User: The target is a DUF86 domain-containing protein from Clostridia.

Target sequence: MDEKLLTQIRFLKKYLNLLKDMAQKSKKEYLEDFIYKGAVERYLQLAIECCINIGNRIISLEQFKYDLTPPETYAEVFEKLQKIGLIEENLSTKLKTMTQFRNKLVHVYWEIDDAVVYDILQNNLKDIEEFLKIAIKYVQSEGK

Starting minibinder: MLTKEERFELMLRHLFPEFSEEEIRRFVRRADRSPLAKIILRFFIDDFEEQFPQFREEAERLREALARQ

Structure prediction before any mutation:
């Protein structure tokens, strides 16, 4: 099994579990605690980055089988995974949207709407988890 | 010289220079009574060591202090 993929999967599991625990707090509690908000934003960013890293590694491993070029943007990572049939269109669209959100976290954090972050925490961890399950299945089949 | 609480506060001031000292103190005190806050601090120690490698030994002391609770 590919060690780079296993490492990213382990990090993603860890971040996702923490995010699920943090998602149990009410919107009021979330908005009142700046350190808590900072933690949510940080580990959402890192979880999305793990998804990108997993995707890039899979593209590298499948590059010659599917005649793939390296992605030039984070969104292209998920477009190429969709092209080879690893993820479906709906998941690809959701993950591409999350890369746009991640770019805002990194580059324009002062424009982040706390209500949008809370909404992502409540409603979009399932998309990350679906991708994690796909990555686990991929790495388990890799040794055949 | 520094107390356990002061060590965690120093870490958070490095990681989050935009937050007030009052918010930082409140979060550190909450970790004694909140398993979630304690878990969050453990994650912050890893970030602290990565961003400030000159504090590697302090990060280990913070991990030890956190584990004793």
């Amino acid at each position: 099994m590919d060690e780079k993929l296993l490492t990213q999967i382990r990090f993603l599991k860890k971040y996702l579990n923490l995010l699920k625990d943090m998602a149990q707090k009410s919107k009021k509690e979330y908005l009142e605690d700046f350190i808590y908000k900072g933690a949510v934003e940080r580990y959402l960013q890192l979880a999305i980055e793990c998804c990108i890293n997993i995707g890039n590694r899979i593209i590298s491993l499948e590059q010659f089988k599917y005649d793939l070029t390296p992605p030039e943007t984070y969104a292209e990572v998920f477009e190429k995974l969709q092209k080879i049939g690893l993820i479906e269109e709906n998941l690809s669209t959701k993950l591409k949207t999350m890369t746009q959100f991640r770019n805002k976290l990194v580059h324009v954090y002062w424009e982040i709407d706390d209500a949008v972050v809370y909404d992502i925490l409540q409603n979009n961890l399932k998309d990350i988890e679906e991708f994690l399950k796909i990555a686990i299945k991929y790495v388990q089949s890799e040794g055949k | 010289m520094l107390t356990k609480e002061e060590r965690f506060e120093l870490m958070l001031r490095h990681l989050f220079p935009e937050f007030s000292e009052e918010e930082i103190r409140r979060f550190v005190r909450r970790a004694d009574r909140s398993p979630l806050a304690k878990i969050i601090l453990r994650f912050f120690i890893d970030d602290f060591e990565e961003q400030f490698p000159q504090f590697r030994e302090e990060a280990e002391r913070l991990r030890e202090a956190l584990a004793r609770q």

Advisor: All structures and binding changes here reflect a model's prediction for each variant, and none is measured.

User: What happens in the first round, with binder glutamate 23 to aspartate in helix 2?

Advisor: Predicted binding is about the same, so the starting design remains the current lead. Binder Glu23 rests against target Phe34, while the shorter Asp23 keeps the charge but only grazes target Phe34 and Ile35. That packing seems to contribute little.

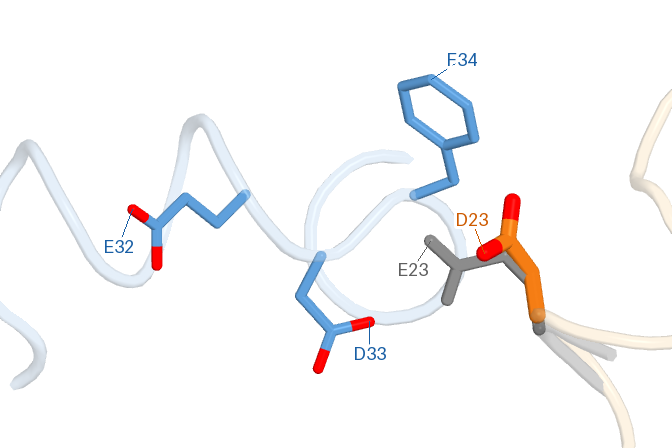
Binder glutamate 23 to aspartate, with the old side chain gray, the new one orange, and target Glu32, Asp33 and Phe34 blue. Dashes in these pictures mark polar contacts in a single prediction; the text goes by what most predictions agree on, which may be fewer bonds.

User: What about glutamine 51 to tryptophan, in helix 3?

Advisor: This is predicted to impair binding severely. Binder Gln51 only brushes target Arg42, and with tryptophan the binder cannot be placed reliably. The bulky ring may not fit at this edge, but so slight an original contact does not explain the result.

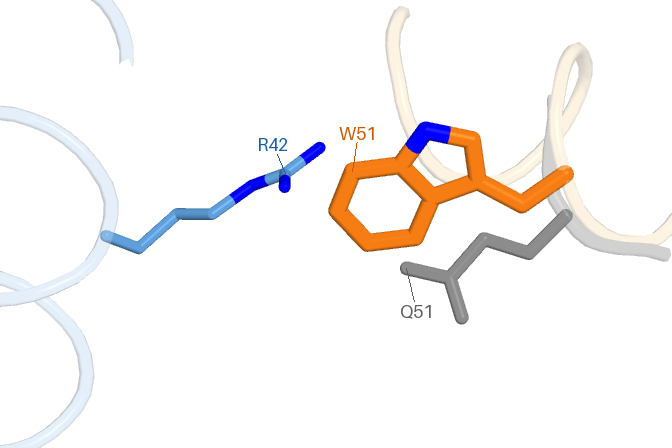
Binder glutamine 51 to tryptophan near target Arg42, overlaid on the earlier pose.

User: And leucine 36 to phenylalanine, in the same helix?

Advisor: A large impairment of binding is predicted. Binder Leu36 sits against target Asp21, Met22 and Lys25, whereas the variant has no dependable bound arrangement. Phenylalanine is also hydrophobic, so the spot may be selective for shape.

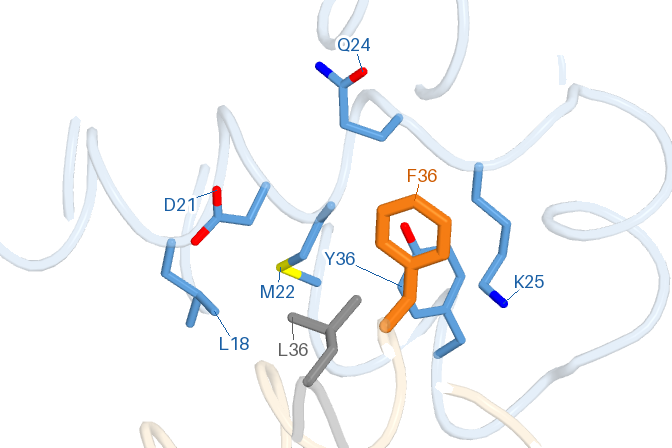
Binder leucine 36 to phenylalanine, with target Asp21, Met22, Lys25 and their neighbors.

User: How does isoleucine 40 to valine, one turn along, fare?

Advisor: It is predicted to impair binding. Binder Ile40 makes a hydrophobic contact with target Met22. Valine is a carbon shorter and may not reach as well, though the variant's placement is too uncertain to confirm that.

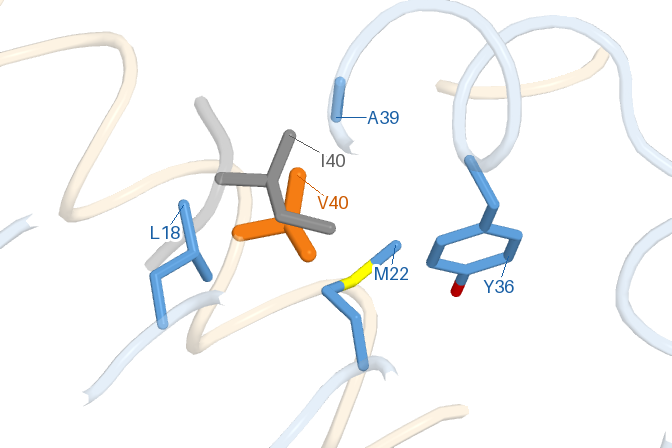
Binder isoleucine 40 to valine among target Leu18, Met22, Tyr36 and Ala39.

User: What if leucine 36 to lysine comes with aspartate 46 to glycine, both in helix 3?

Advisor: Together they are predicted to impair binding, and the binder's position becomes unclear. Lysine puts a charge where binder Leu36 meets target Met22. Binder Asp46 hardly reaches target Lys14, but glycine can destabilize a helix. Either change could be responsible.

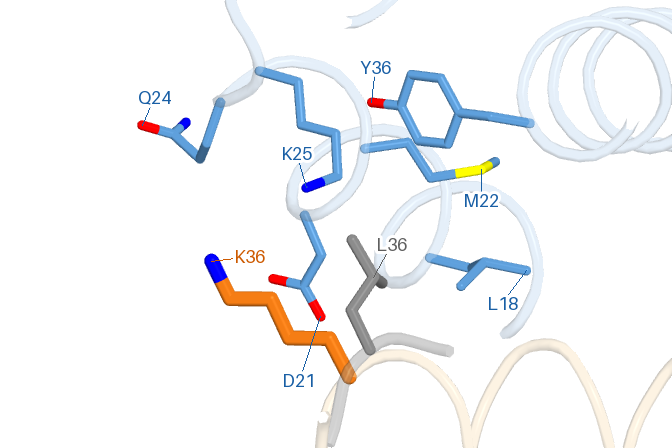
Binder leucine 36 to lysine, overlaid on the earlier pose near target Asp21, Met22 and Lys25.

User: And leucine 36 to lysine with phenylalanine 19 to methionine, in the loop before helix 2?

Advisor: This pair is also predicted to impair binding, so the starting design stays. Binder Phe19 lies against target Phe34 and Ile35, and the variant gives no trustworthy contacts to compare. The lysine shared with the previous round is a suspect, but it is not tested alone.

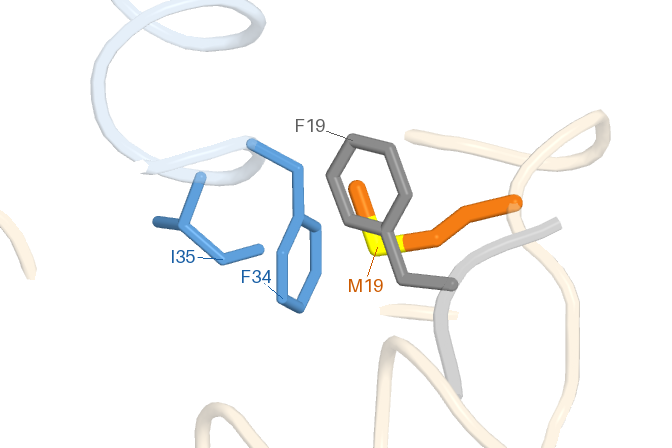
Binder phenylalanine 19 to methionine beside target Phe34 and Ile35.

User: What does alanine 37 to tyrosine do in helix 3?

Advisor: It is predicted to improve binding, and this variant becomes the current lead. Binder Ala37 has no consistent partner, whereas Tyr37 hydrogen-bonds to target Lys25 and Asp33 and lies against target Lys25 and Tyr36. A ring tipped with a hydroxyl plausibly suits this mix of aromatic and charged groups. Binder Ile24 also gains contact with target Ile35, and binder Leu36 with target Tyr36.

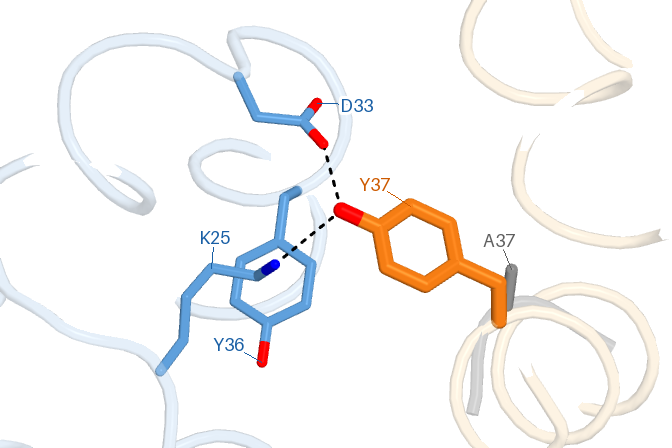
Binder alanine 37 to tyrosine with target Lys25, Asp33 and Tyr36.

User: On that design, what about arginine 30 to methionine in helix 2, plus isoleucine 40 to arginine?

Advisor: The combination is predicted to impair binding greatly, leaving no reliable placement. Methionine cannot keep binder Arg30's salt bridge to target Asp33, and arginine brings a charge to where binder Ile40 nestles against target Met22 and Tyr36. Both could hurt, and their effects cannot be separated.

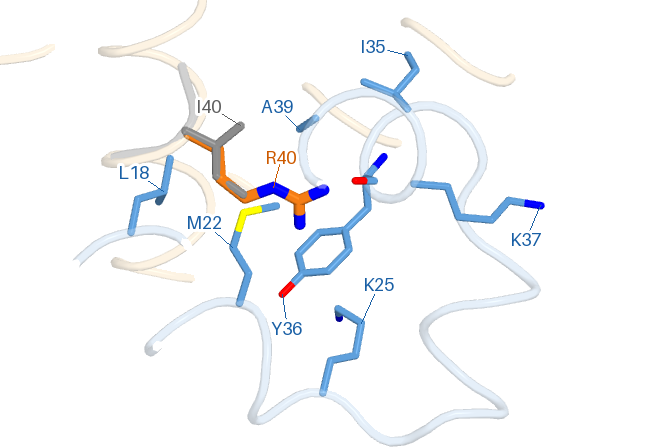
Binder isoleucine 40 to arginine, overlaid on the earlier pose near target Leu18, Met22 and Tyr36.

User: How about phenylalanine 27 to valine, in helix 2?

Advisor: Predicted binding is sharply impaired. Binder Val27 still touches target Ile35, as Phe27 does, but binder Phe19 and Ile24 lose that residue, and binder Leu36 trades target Met22 for Lys25. Although binder Tyr37 picks up target Ile35, the large ring appears to support the surrounding fit.

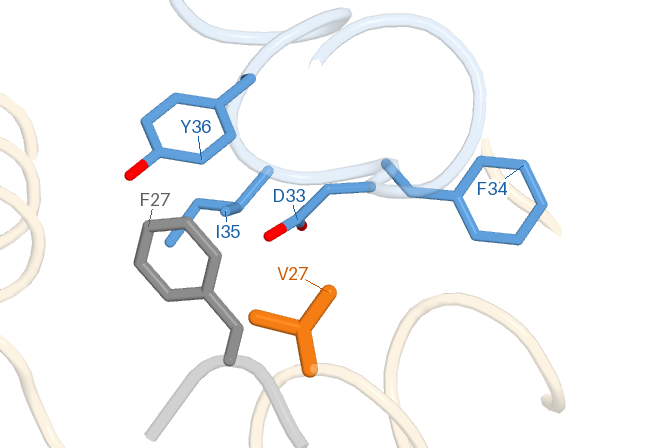
Binder phenylalanine 27 to valine with target Asp33, Phe34, Ile35 and Tyr36.

User: What follows from isoleucine 24 to alanine in helix 2, together with tyrosine 37 to leucine?

Advisor: They are predicted to impair binding heavily, and the bound arrangement is uncertain. Alanine offers target Ile35 less surface than binder Ile24, and leucine cannot make binder Tyr37's hydrogen bonds to target Lys25 and Asp33. A cost from losing tyrosine fits its earlier benefit, but this round isolates neither change.

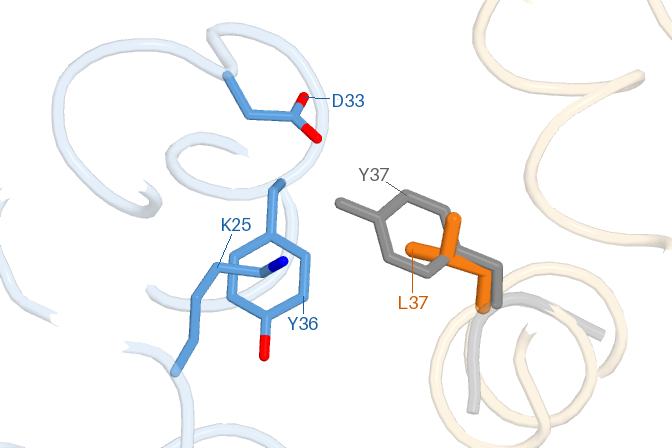
Binder tyrosine 37 to leucine, overlaid on the earlier pose beside target Lys25, Asp33 and Tyr36.

User: And arginine 30 to glutamate, alone?

Advisor: The charge reversal is predicted to impair binding severely. Binder Arg30's salt bridge with target Asp33 disappears, and Glu30 finds no lasting partner, perhaps because the acids repel. Binder Tyr37 also loses its hydrogen bond to target Lys25, and binder Ile24 leaves target Ile35. New packing between binder Ile40 and target Ala39 apparently does not compensate.

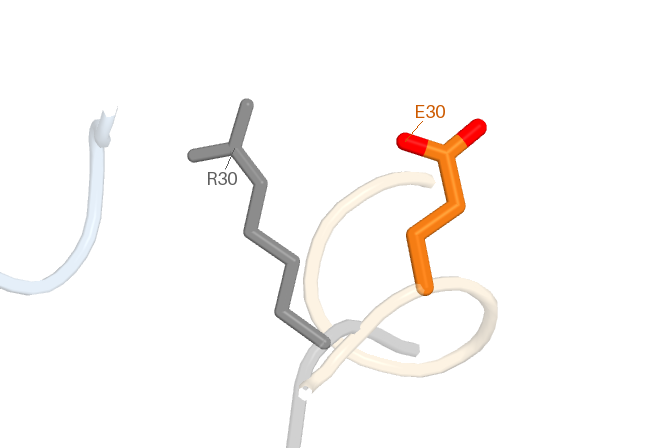
Binder arginine 30 to glutamate, with the old binder overlaid on the new pose.

User: What about phenylalanine 19 to alanine with glutamate 23 to asparagine?

Advisor: The pair is predicted to improve binding, and both join Tyr37 in the current lead. Binder Ala19 still touches target Phe34 and Ile35. Where binder Glu23 leans on target Phe34, Asn23 hydrogen-bonds to target Asp33 and the backbone of Phe34 and Ile35, and rests against Ile35. Binder Phe27 gains target Tyr36, while binder Leu36 loses it and binder Tyr37 loses its bond to target Asp33. The short amide seems well matched to that backbone, but neither change can take the credit alone.

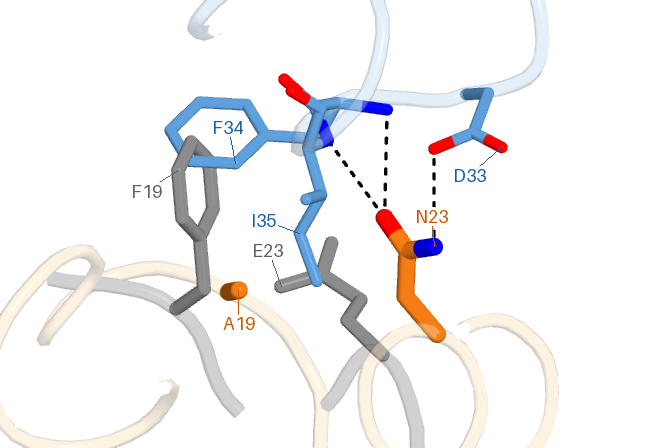
Binder glutamate 23 to asparagine and phenylalanine 19 to alanine, with target Asp33, Phe34 and Ile35.

User: How does leucine 36 to methionine compare with that design?

Advisor: It is predicted to impair binding greatly. Binder Met36 keeps leucine's contacts with target Asp21 and Met22 and adds target Tyr36. Farther away, binder Asn23 loses its hydrogen bonds to target Asp33 and Phe34, and binder Ala19 loses target Ile35, though binder Tyr37 regains target Asp33. The longer, unbranched side chain may shift how the whole binder sits.

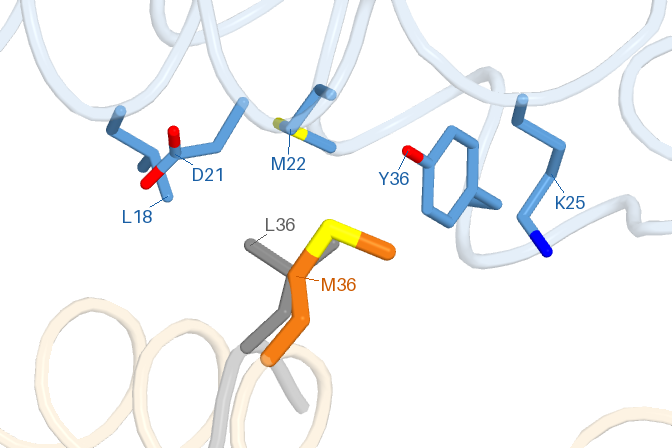
Binder leucine 36 to methionine among target Leu18, Asp21, Met22, Lys25 and Tyr36.

User: And isoleucine 24 to lysine?

Advisor: Binding is predicted to improve, so Lys24 is carried into the current lead. Both side chains lie against target Ile35, and the contacts do not explain the gain. Lysine's hydrocarbon stem may preserve the packing while its charged tip faces water.

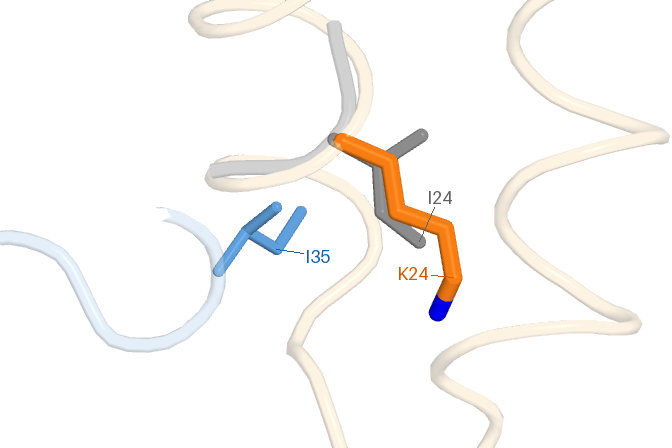
Binder isoleucine 24 to lysine beside target Ile35.

User: What does asparagine 23 to glutamine do?

Advisor: It leaves predicted binding essentially unchanged, and the current lead keeps Asn23. The longer Gln23 gives up the hydrogen bonds to target Asp33, Phe34 and Ile35 and leans on Phe34, while binder Tyr37 regains its bond to target Asp33. These shifts may offset each other, so asparagine's bonds do not look essential.

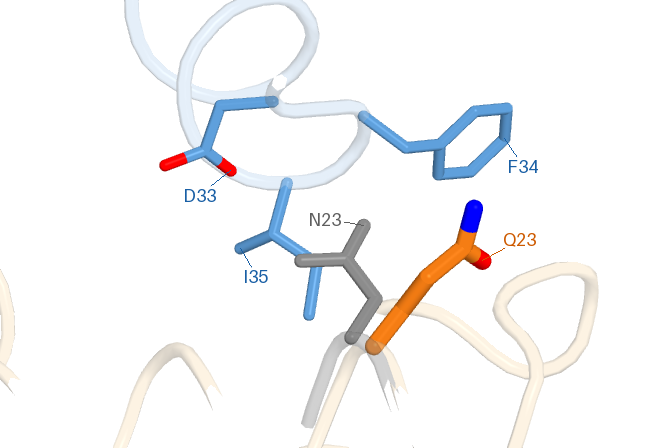
Binder asparagine 23 to glutamine with target Asp33, Phe34 and Ile35.

User: What about leucine 36 to alanine?

Advisor: This change is predicted to impair binding badly. Binder Leu36 fits against target Asp21 and Met22, but Ala36 only skims Asp21, probably leaving a gap. A restored salt bridge between binder Arg30 and target Asp33 does not rescue it.

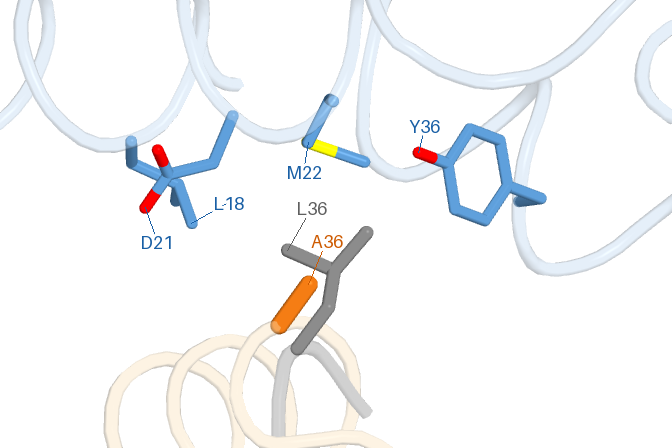
Binder leucine 36 to alanine near target Leu18, Asp21, Met22 and Tyr36.

User: And phenylalanine 27 to valine, now on the current lead?

Advisor: Once again, a large impairment of binding is predicted. Binder Phe27 here spans target Ile35 and Tyr36, and with valine no credible placement emerges. In both backgrounds, valine seems too small to replace the ring.

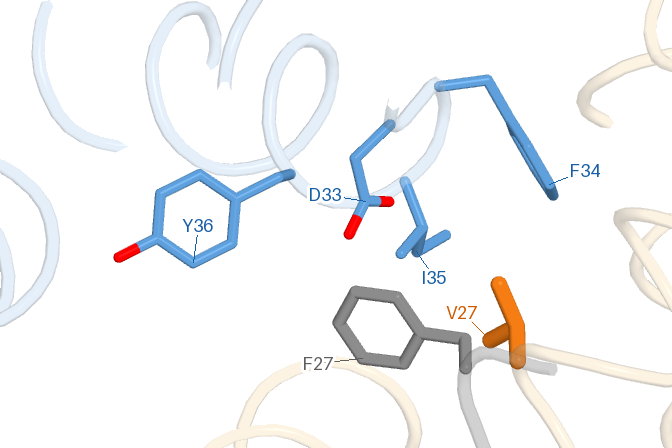
Binder phenylalanine 27 to valine beside target Asp33, Phe34, Ile35 and Tyr36.

User: Which design comes out best overall?

Advisor: The one combining phenylalanine 19 to alanine, glutamate 23 to asparagine, isoleucine 24 to lysine and alanine 37 to tyrosine. It is predicted to bind far better than the start, with a confidently modelled interface.

Its sequence: MLTKEERFELMLRHLFPEASEENKRRFVRRADRSPLYKIILRFFIDDFEEQFPQFREEAERLREALARQ

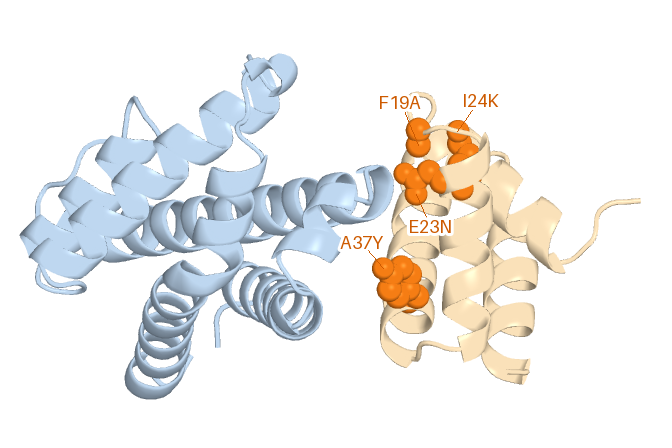
The final complex, with the target pale blue, the binder pale orange and side chains that differ from the start as orange spheres.

User: What does this target want from a binder?

Advisor: The predictions favor closely fitted hydrophobic side chains over target Met22, Ile35 and Tyr36, supplied by binder Phe27, Leu36 and Ile40. They also favor binder Tyr37, which combines ring packing with a hydrogen bond to target Lys25. Binder Phe43 and Phe44 flank target Tyr43, and binder Asp47 forms a salt bridge with target Arg42, although no round tests these positions.

Near target Phe34 and Ile35, the predictions favor binder Ala19 paired with Asn23, plus Lys24, and position 23 tolerates several polar side chains. At binder position 30 they favor arginine over glutamate, though in the best design Arg30 lies near the like-charged target Lys25 and lacks its original salt bridge.

They argue against shrinking binder Phe27 or Ile40, placing tryptophan at position 51, or replacing Leu36, where larger, smaller and more flexible side chains all fare much worse.